Designing a nanobody against sulfur reduction protein DsrE

The target is sulfur reduction protein DsrE from Bacteroidota: MKTIFYSTVVIVMTLFTSCGSLAQNTVDTNKNNYVVLTKKVPQLEPIILTAEALKEEDGSNFGQFEVIICGKEIGDITDSSKMNGFIVRAENVGVKLVACGFSLNKFKVDTTKVPDEMKTVENGILYNLQLQKKGYNSLSL

The starting nanobody, numbered sequentially rather than by an antibody scheme: QVQLVESGGALVQPGGSLRLSCAASGFTVSSRSMRWYRQAPGKEREWVAGMKRFDGDTSYEDSVKGRFTISRDDARNTVYLQMNSLKPEDTAVYYCNVLVDKRYWGQGTQVTVSS

Structure prediction before any mutation:
């Protein structure tokens, strides 16, 4: 009687592993997805270190990792000496860098100098909440 | 060492088509966001098209949308810019660009659209 139950459990576990062939380049609600909102470019250092650690920990369950930069100091994203290293490291680990368009406009940032590698959204706070509605694990600094 | 070599520029008539190539070495084109820029005489270099690494999103400057297409051949380690319905204002030197440890540019390829 106990042996039959173990065999049933093994069959169920095998079926779950055969479903693991999902596409890796789309948002996958079965993976761990992350969003961090920050107001300061230097905070990208600990944020990217966190993404590296979570990628190691999660393995194939590592999904999307997005960072939204908002706030008074957003103009620092136009300084290539501050940003280029972060952009390269973000691409290496799988971090998407997102600029808040509201902040860019409010603080009069020259948008022609925003790195082309970054996505700009109209409102970074709204975008953060939209990602949370999709089940992203969220942290705001 | 990272190197980018553009080719495919030519003299064409308005309404014509060209395909530009950017052959890359020293990195894998699928591992980075890739971009095309152009520079007309006496003007600043301007962004034309981009392809982001992670979601494969392509984006285009407004004046080229629907006419230009960026694409990638991972087996040849090459990025392309298909240019259709060419106009005289598309006349420029075209560059590809990547950020690896710093920004790298090719030497460029001349596109001239003239009747």
């Amino acid at each position: 009687m106990k042996t039959i139950f173990y065999s049933t459990v093994v069959i169920v576990m095998t079926l779950f592993t055969s479903c693991g062939s999902l596409a890796q380049n789309t948002v996958d609600t079965n993976k761990n997805n992350y969003v961090v909102l920050t107001k300061k470019v230097p905070q990208l250092e600990p944020i990217i270190l966190t993404a590296e650690a979570l990628k190691e920990e999660d393995g194939s369950n590592f999904g999307q990792f997005e960072v939204i930069i908002c706030g008074k100091e957003i103009g620092d994203i136009t300084d290539s000496s501050k940003m280029n290293g972060f952009i390269v490291r973000a691409e290496n680990v799988g971090v998407k860098l997102v600029a808040c368009g509201f902040s860019l406009n409010k603080f009069k940032v020259d948008t022609t100098k925003v790195p082309d590698e970054m996505k700009t959204v109209e409102n970074g706070i709204l975008y953060n909440l939209q990602l949370q509605k999709k089940g992203y694990n969220s942290l705001s600094l | 060492q990272v190197q980018l070599v553009e080719s495919g520029g030519a003299l064409v008539q308005p309404g014509g088509s060209l395909r530009l190539s950017c052959a890359a070495s020293g990195f894998t084109v699928s591992s980075r966001s890739m971009r095309w820029y152009r520079q007309a005489p006496g003007k600043e270099r301007e962004w034309v098209a981009g392809m982001k690494r992670f979601d494969g999103d392509t984006s285009y400057e407004d004046s080229v949308k629907g006419r230009f297409t960026i694409s990638r051949d991972d087996a040849r380690n090459t990025v392309y810019l298909q240019m259709n319905s060419l106009k005289p204002e598309d006349t420029a030197v075209y560059y590809c660009n990547v950020l690896v440890d710093k920004r790298y540019w090719g030497q460029g390829t001349q596109v001239t659209v003239s009747s």

Nothing here has been measured in an assay: every structure and every effect on binding is a model's prediction.

1. Methionine in place of the binder's Ser33, in CDR1, is predicted to be deleterious. Ser33 hydrogen-bonds to target Glu91 through both backbone and side chain, whereas the variant cannot be placed reliably on the target. The likely costs are the lost hydroxyl and the added bulk. The starting design remains the incumbent, the best design so far.

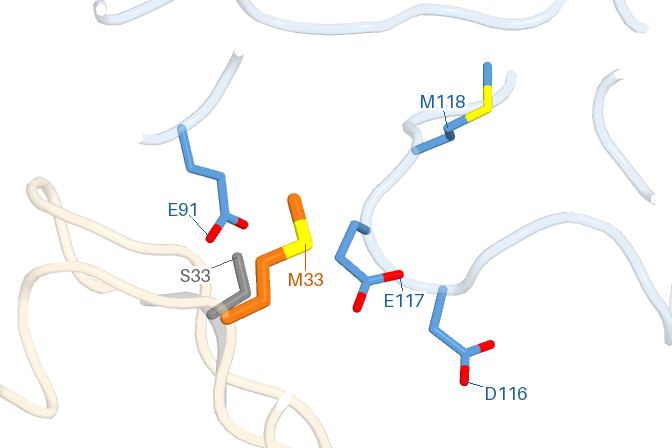
Methionine (orange) in place of Ser33 (gray), laid onto the earlier pose, with target Glu91, Asp116, Glu117 and Met118 in blue. Here and below, any dashes link polar atoms that lie close in one sampled model; the discussion ignores those that don't recur across predictions.

2. Asparagine in place of Lys52, in CDR2, is predicted to be neutral, and the incumbent stays. The lysine only grazes target Asp116, Glu117, Met118 and Lys119, so there may be little to lose. The variant's own pose is uncertain.

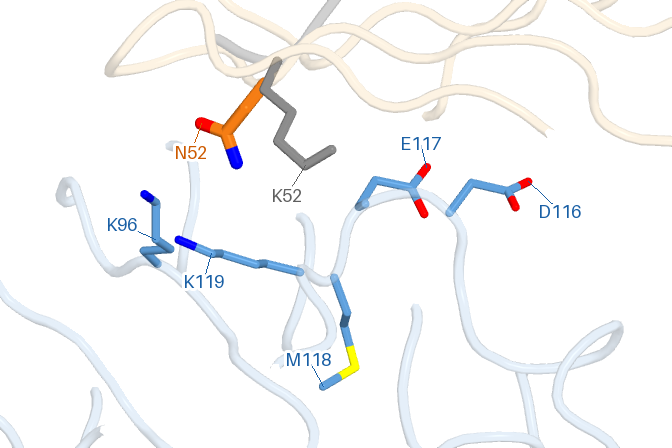
Asparagine in place of Lys52, with target Lys96 and Asp116 through Lys119.

3. With tyrosine in place of Arg35 in CDR1 and isoleucine in place of Leu99 in CDR3, the modelled interface deteriorates. Arg35 forms salt bridges with target Asp116 and Glu117, while Leu99 rests against Asn84, Ile87 and Val88 on a target helix. No dependable pose emerges, and either replacement could be responsible.

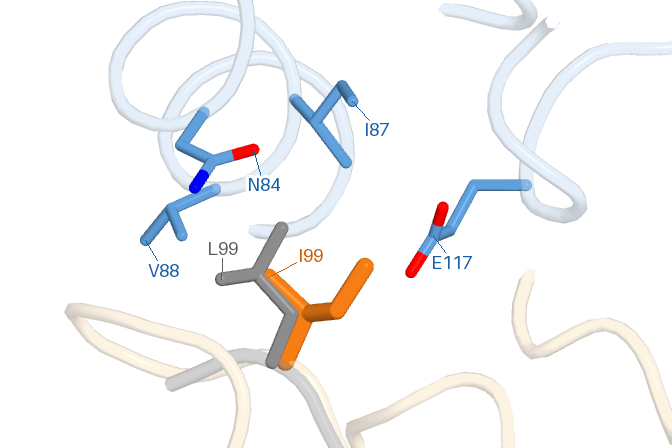
Isoleucine in place of Leu99, laid onto the earlier pose, with target Asn84, Ile87 and Val88.

4. Glutamine in place of Arg32, in CDR1, comes out behind in the prediction. The arginine hydrogen-bonds to Asn92 on the target helix. Glutamine can form such bonds too, but it is shorter and uncharged and may fail to reach, although its position is unresolved.

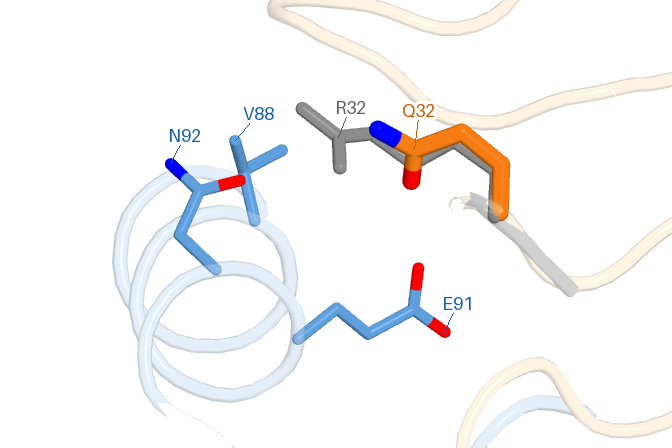
Glutamine in place of Arg32, laid onto the earlier pose, with target Val88, Glu91 and Asn92.

5. This step puts leucine in place of Phe54 in CDR2 and phenylalanine in place of Arg103 in CDR3, and predicted affinity falls. Phe54 lies against target Glu91 and Gly94, and Arg103 forms a salt bridge with target Glu117. The new contacts are unknown. Phenylalanine cannot keep the charge pairing, but the two effects are not separated here.

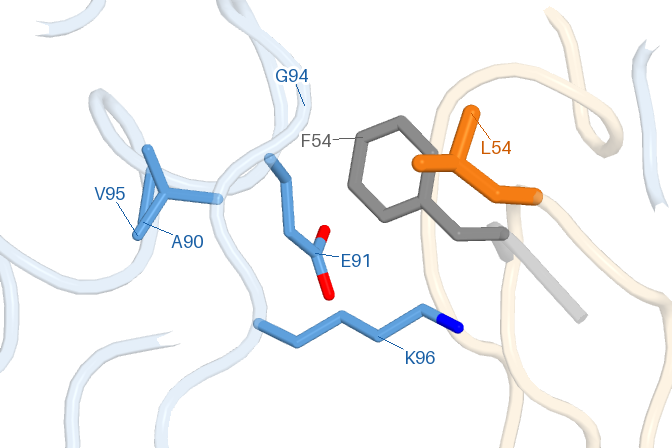
Leucine in place of Phe54, laid onto the earlier pose, with target Glu91, Gly94 and Lys96.

6. Alanine in place of the binder's Arg103 is predicted to be damaging. The variant has no trustworthy pose, but a methyl group cannot form a salt bridge with target Glu117. This single replacement suggests that the bridge matters, which could also account for step 5.

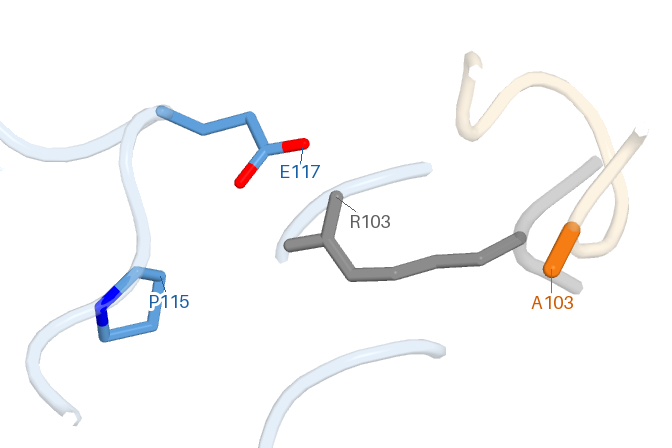
Alanine in place of Arg103, with target Pro115 and Glu117.

7. With arginine in place of the binder's Ser33, predicted affinity falls. A positive charge might seem suited to target Glu91, yet the model settles on no clear arrangement. Taken with the methionine result, this suggests that the site needs a small hydrogen-bonding residue and has little room for a long one.

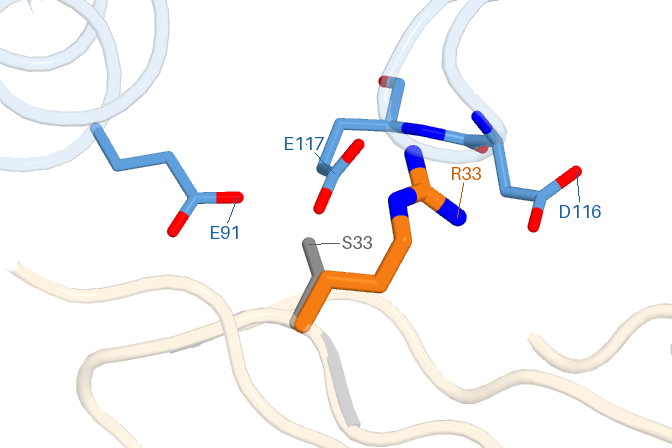
Arginine in place of Ser33, laid onto the earlier pose, with target Glu91, Asp116 and Glu117.

8. A binder with glutamate in place of Phe54 and asparagine in place of Leu99 comes out behind in the prediction. Glutamate may be repelled by target Glu91, and polar asparagine is probably a poor partner for target Ile87 and Val88. With paired replacements and an uncertain pose, neither explanation is established.

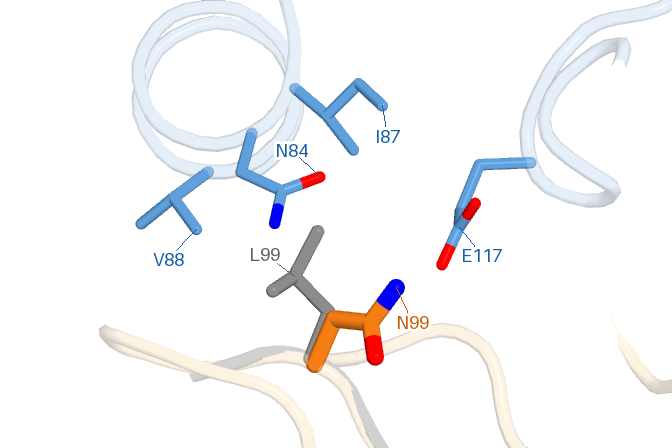
Asparagine in place of Leu99, laid onto the earlier pose, with target Asn84, Ile87 and Val88.

9. Glutamine in place of Ser31, in CDR1, is predicted to be deleterious. The serine makes only glancing contact with target Glu91, and the variant is not placed with confidence. The contacts do not explain this result.

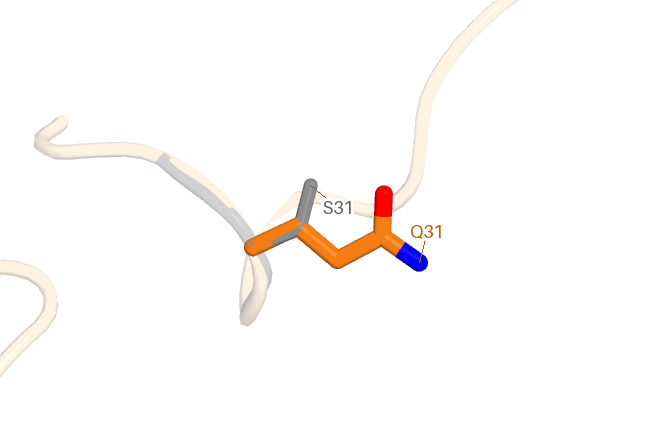
Glutamine in place of Ser31, laid onto the earlier pose, with no target residue near enough to be drawn.

10. With serine in place of the binder's Arg32, the modelled interface deteriorates. The pose is again unclear, but serine is probably too short to keep the hydrogen bond to target Asn92. As with glutamine, the loss could reflect arginine's reach, its charge or both.

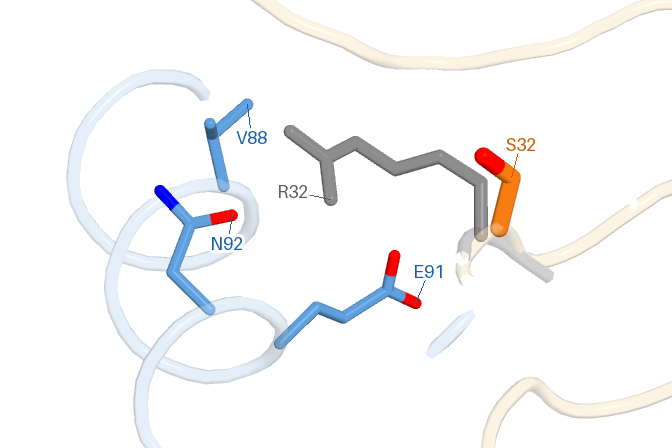
Serine in place of Arg32, laid onto the earlier pose, with target Val88, Glu91 and Asn92.

11. Histidine in place of Asp55, in CDR2, is predicted to be damaging. The aspartate forms a salt bridge with Lys96 on a target strand. Histidine yields no reliable pose, and its lack of a negative charge is the likely cause of the decline.

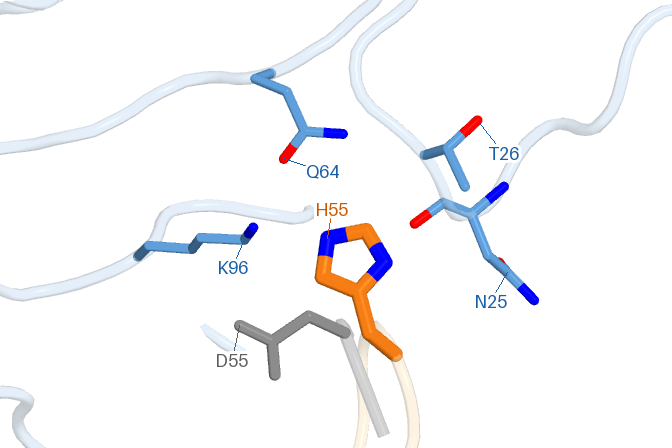
Histidine in place of Asp55, laid onto the earlier pose, with target residues including Gln64 and Lys96.

12. With proline in place of the binder's Phe54, the modelled interface improves, and this variant becomes the incumbent. The pose shifts: where phenylalanine lies against target Glu91 and Gly94, proline sits against Gly94 and Lys96. Its compact ring restricts the backbone and may hold CDR2 in a shape that suits this surface. Leucine and glutamate offer no such restraint, though neither is tested alone.

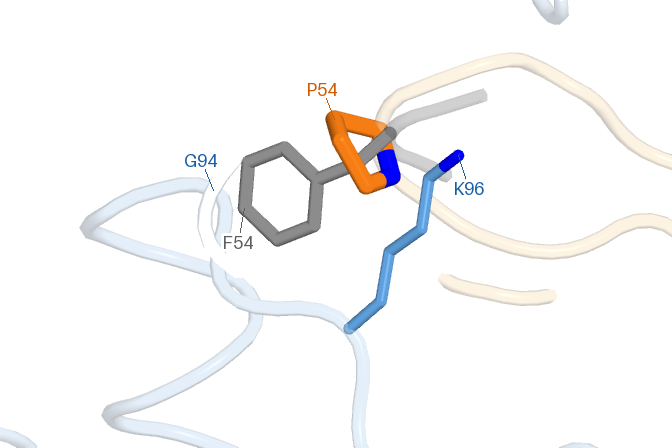
Proline in place of Phe54, the old binder laid onto the new pose, with target Gly94 and Lys96.

13. This step puts asparagine in place of Arg35 in CDR1 and glutamate in place of Asp57 in CDR2, and predicted affinity rises sharply. Both are carried forward. In the outgoing incumbent, Arg35 presses against target Asp116 and Glu117 and forms a salt bridge with the latter, whereas asparagine hardly reaches them. Asp57 only brushes target Lys96, but glutamate, one methylene longer, forms salt bridges with target Lys96 and Lys119 and lies against Lys119. The pose shifts again, and binder Lys52 also gains packing against target Lys119. The new bridges plausibly outweigh the lost one, but neither replacement can be credited alone.

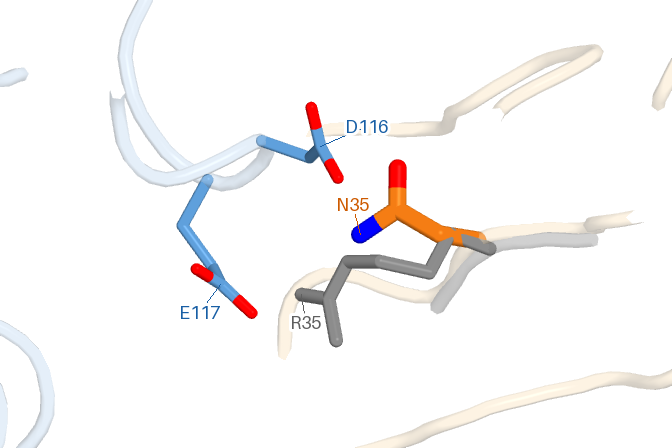
Asparagine in place of Arg35, with target Asp116 and Glu117.

14. Serine in place of the binder's Asp55 comes out far behind the new incumbent in the prediction. The aspartate still pairs with target Lys96, and the serine variant has no well-defined pose. Histidine and serine differ greatly in size yet both lose ground, which points to the negative charge as the important feature.

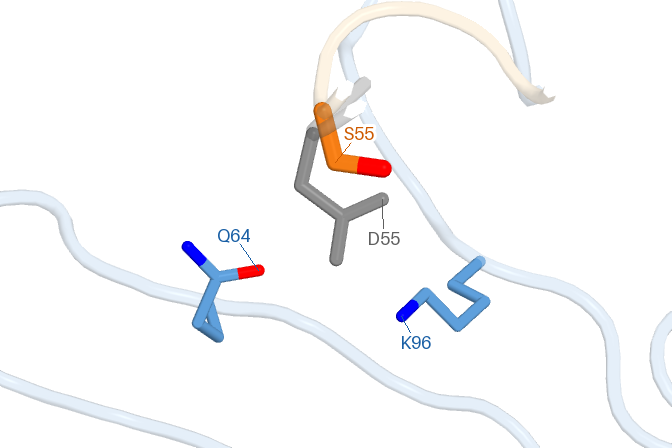
Serine in place of Asp55, laid onto the earlier pose, with target Gln64 and Lys96.

15. Aspartate in place of Leu99 together with tyrosine in place of Arg103, both in CDR3, is predicted to be severely damaging. The variant's contacts cannot be read, but aspartate would bring a charge to the nonpolar target residues Ile87 and Val88, and tyrosine gives up the salt bridge to target Glu117. Either or both may contribute.

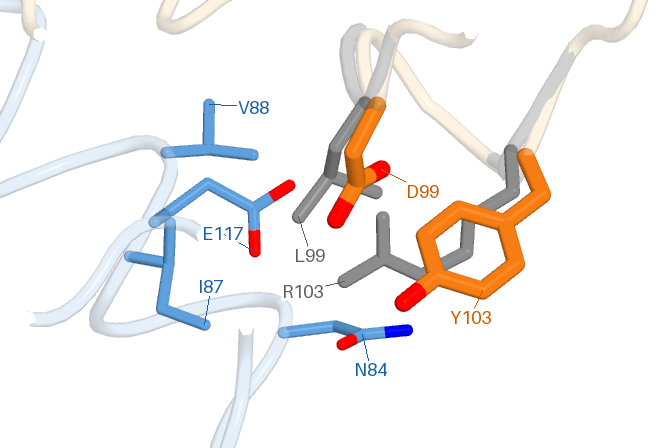
Aspartate in place of Leu99 and tyrosine in place of Arg103, laid onto the earlier pose, with target Asn84, Ile87, Val88 and Glu117.

16. Tyrosine in place of the binder's Lys52 is predicted to be advantageous and joins the incumbent. By now the lysine hydrogen-bonds to the backbone of target Asp116 and lies along Glu117, Met118 and Lys119. Tyrosine loses that bond but keeps the packing and extends it to target Lys96. Removing a positive charge near the target's lysines may help, but the neutral result for asparagine, albeit in an earlier design, suggests that the broad ring matters too.

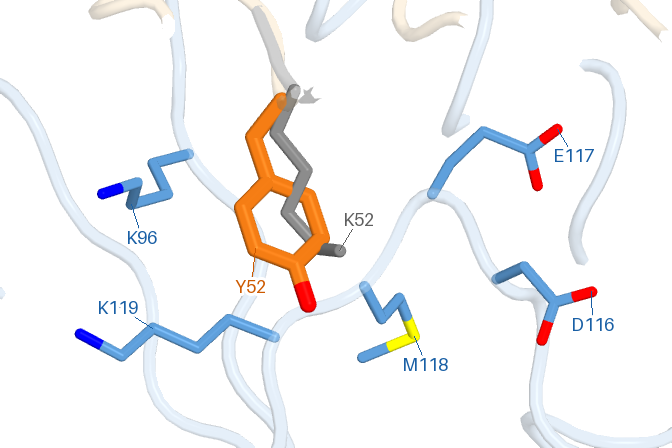
Tyrosine in place of Lys52, with target Lys96 and Asp116 through Lys119.

17. With proline in place of Arg32 and tyrosine in place of Asn35, both in CDR1, predicted affinity falls steeply, and the incumbent stays. Arg32 lies against target Glu91 and donates a hydrogen bond to Asn92, which proline cannot do. Tyrosine may crowd target Asp116 and Glu117, which Asn35 only skims. No firm pose is available, and the blame cannot be divided.

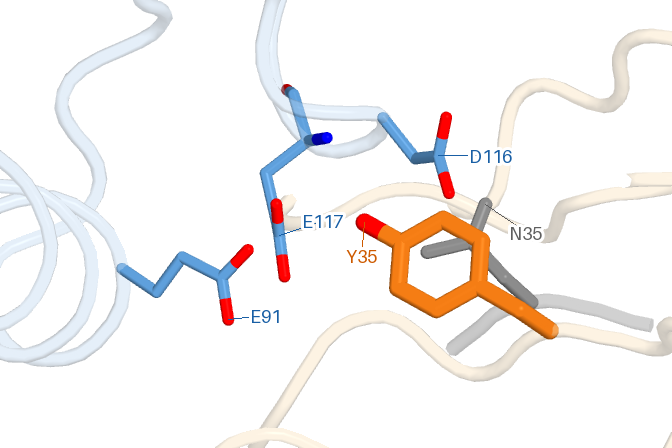
Tyrosine in place of Asn35, with target Glu91, Asp116 and Glu117.

The best design overall comes from step 16 and carries the replacements Asn35, Tyr52, Pro54 and Glu57. It comes out far ahead of the start in the prediction, with a confidently modelled interface.

Its sequence is: QVQLVESGGALVQPGGSLRLSCAASGFTVSSRSMNWYRQAPGKEREWVAGMYRPDGETSYEDSVKGRFTISRDDARNTVYLQMNSLKPEDTAVYYCNVLVDKRYWGQGTQVTVSS

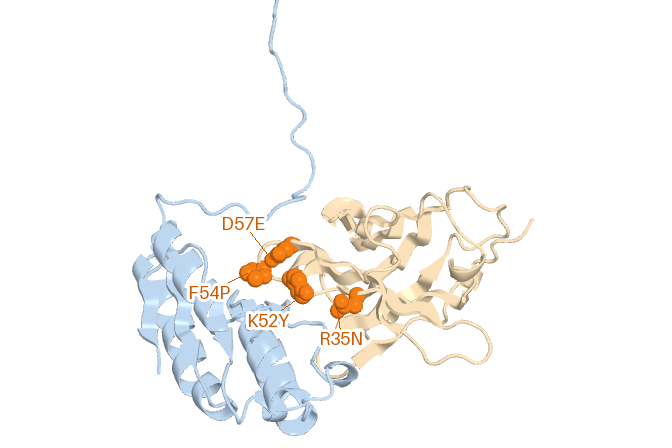
The whole final complex, with the target pale blue, the binder pale orange and the side chains that differ from the start as orange spheres.

What, then, does this target want? The predictions favor a binder that matches its charges locally. Target Lys96 and Lys119 call for acidic residues in CDR2: Asp55 pairs with Lys96, and the longer Glu57 reaches both. Beside them, an aromatic ring at binder position 52 covers target Lys96 and Glu117 through Lys119, and a compact proline at 54 fits against target Gly94 and Lys96. Target Glu117 takes a positive partner in Arg103, while the binder's framework residues Tyr37 and Trp47, never varied here, meet target Asp116.

Along the target helix, the predictions favor a small hydrogen-bonding serine at binder position 33 for Glu91, a long arginine at 32 for Asn92, and nonpolar leucine at 99 for Ile87 and Val88, although Leu99 is only ever replaced alongside another residue. Binder Arg53, also unvaried, bonds to the backbone of target Glu91.

The predictions argue against removing the binder's charge at 55 or 103, shortening Arg32, or putting long side chains at 31 or 33. Position 35 can do without its arginine when Glu57 is present, but tyrosine there appears only in pairs that are predicted to be deleterious.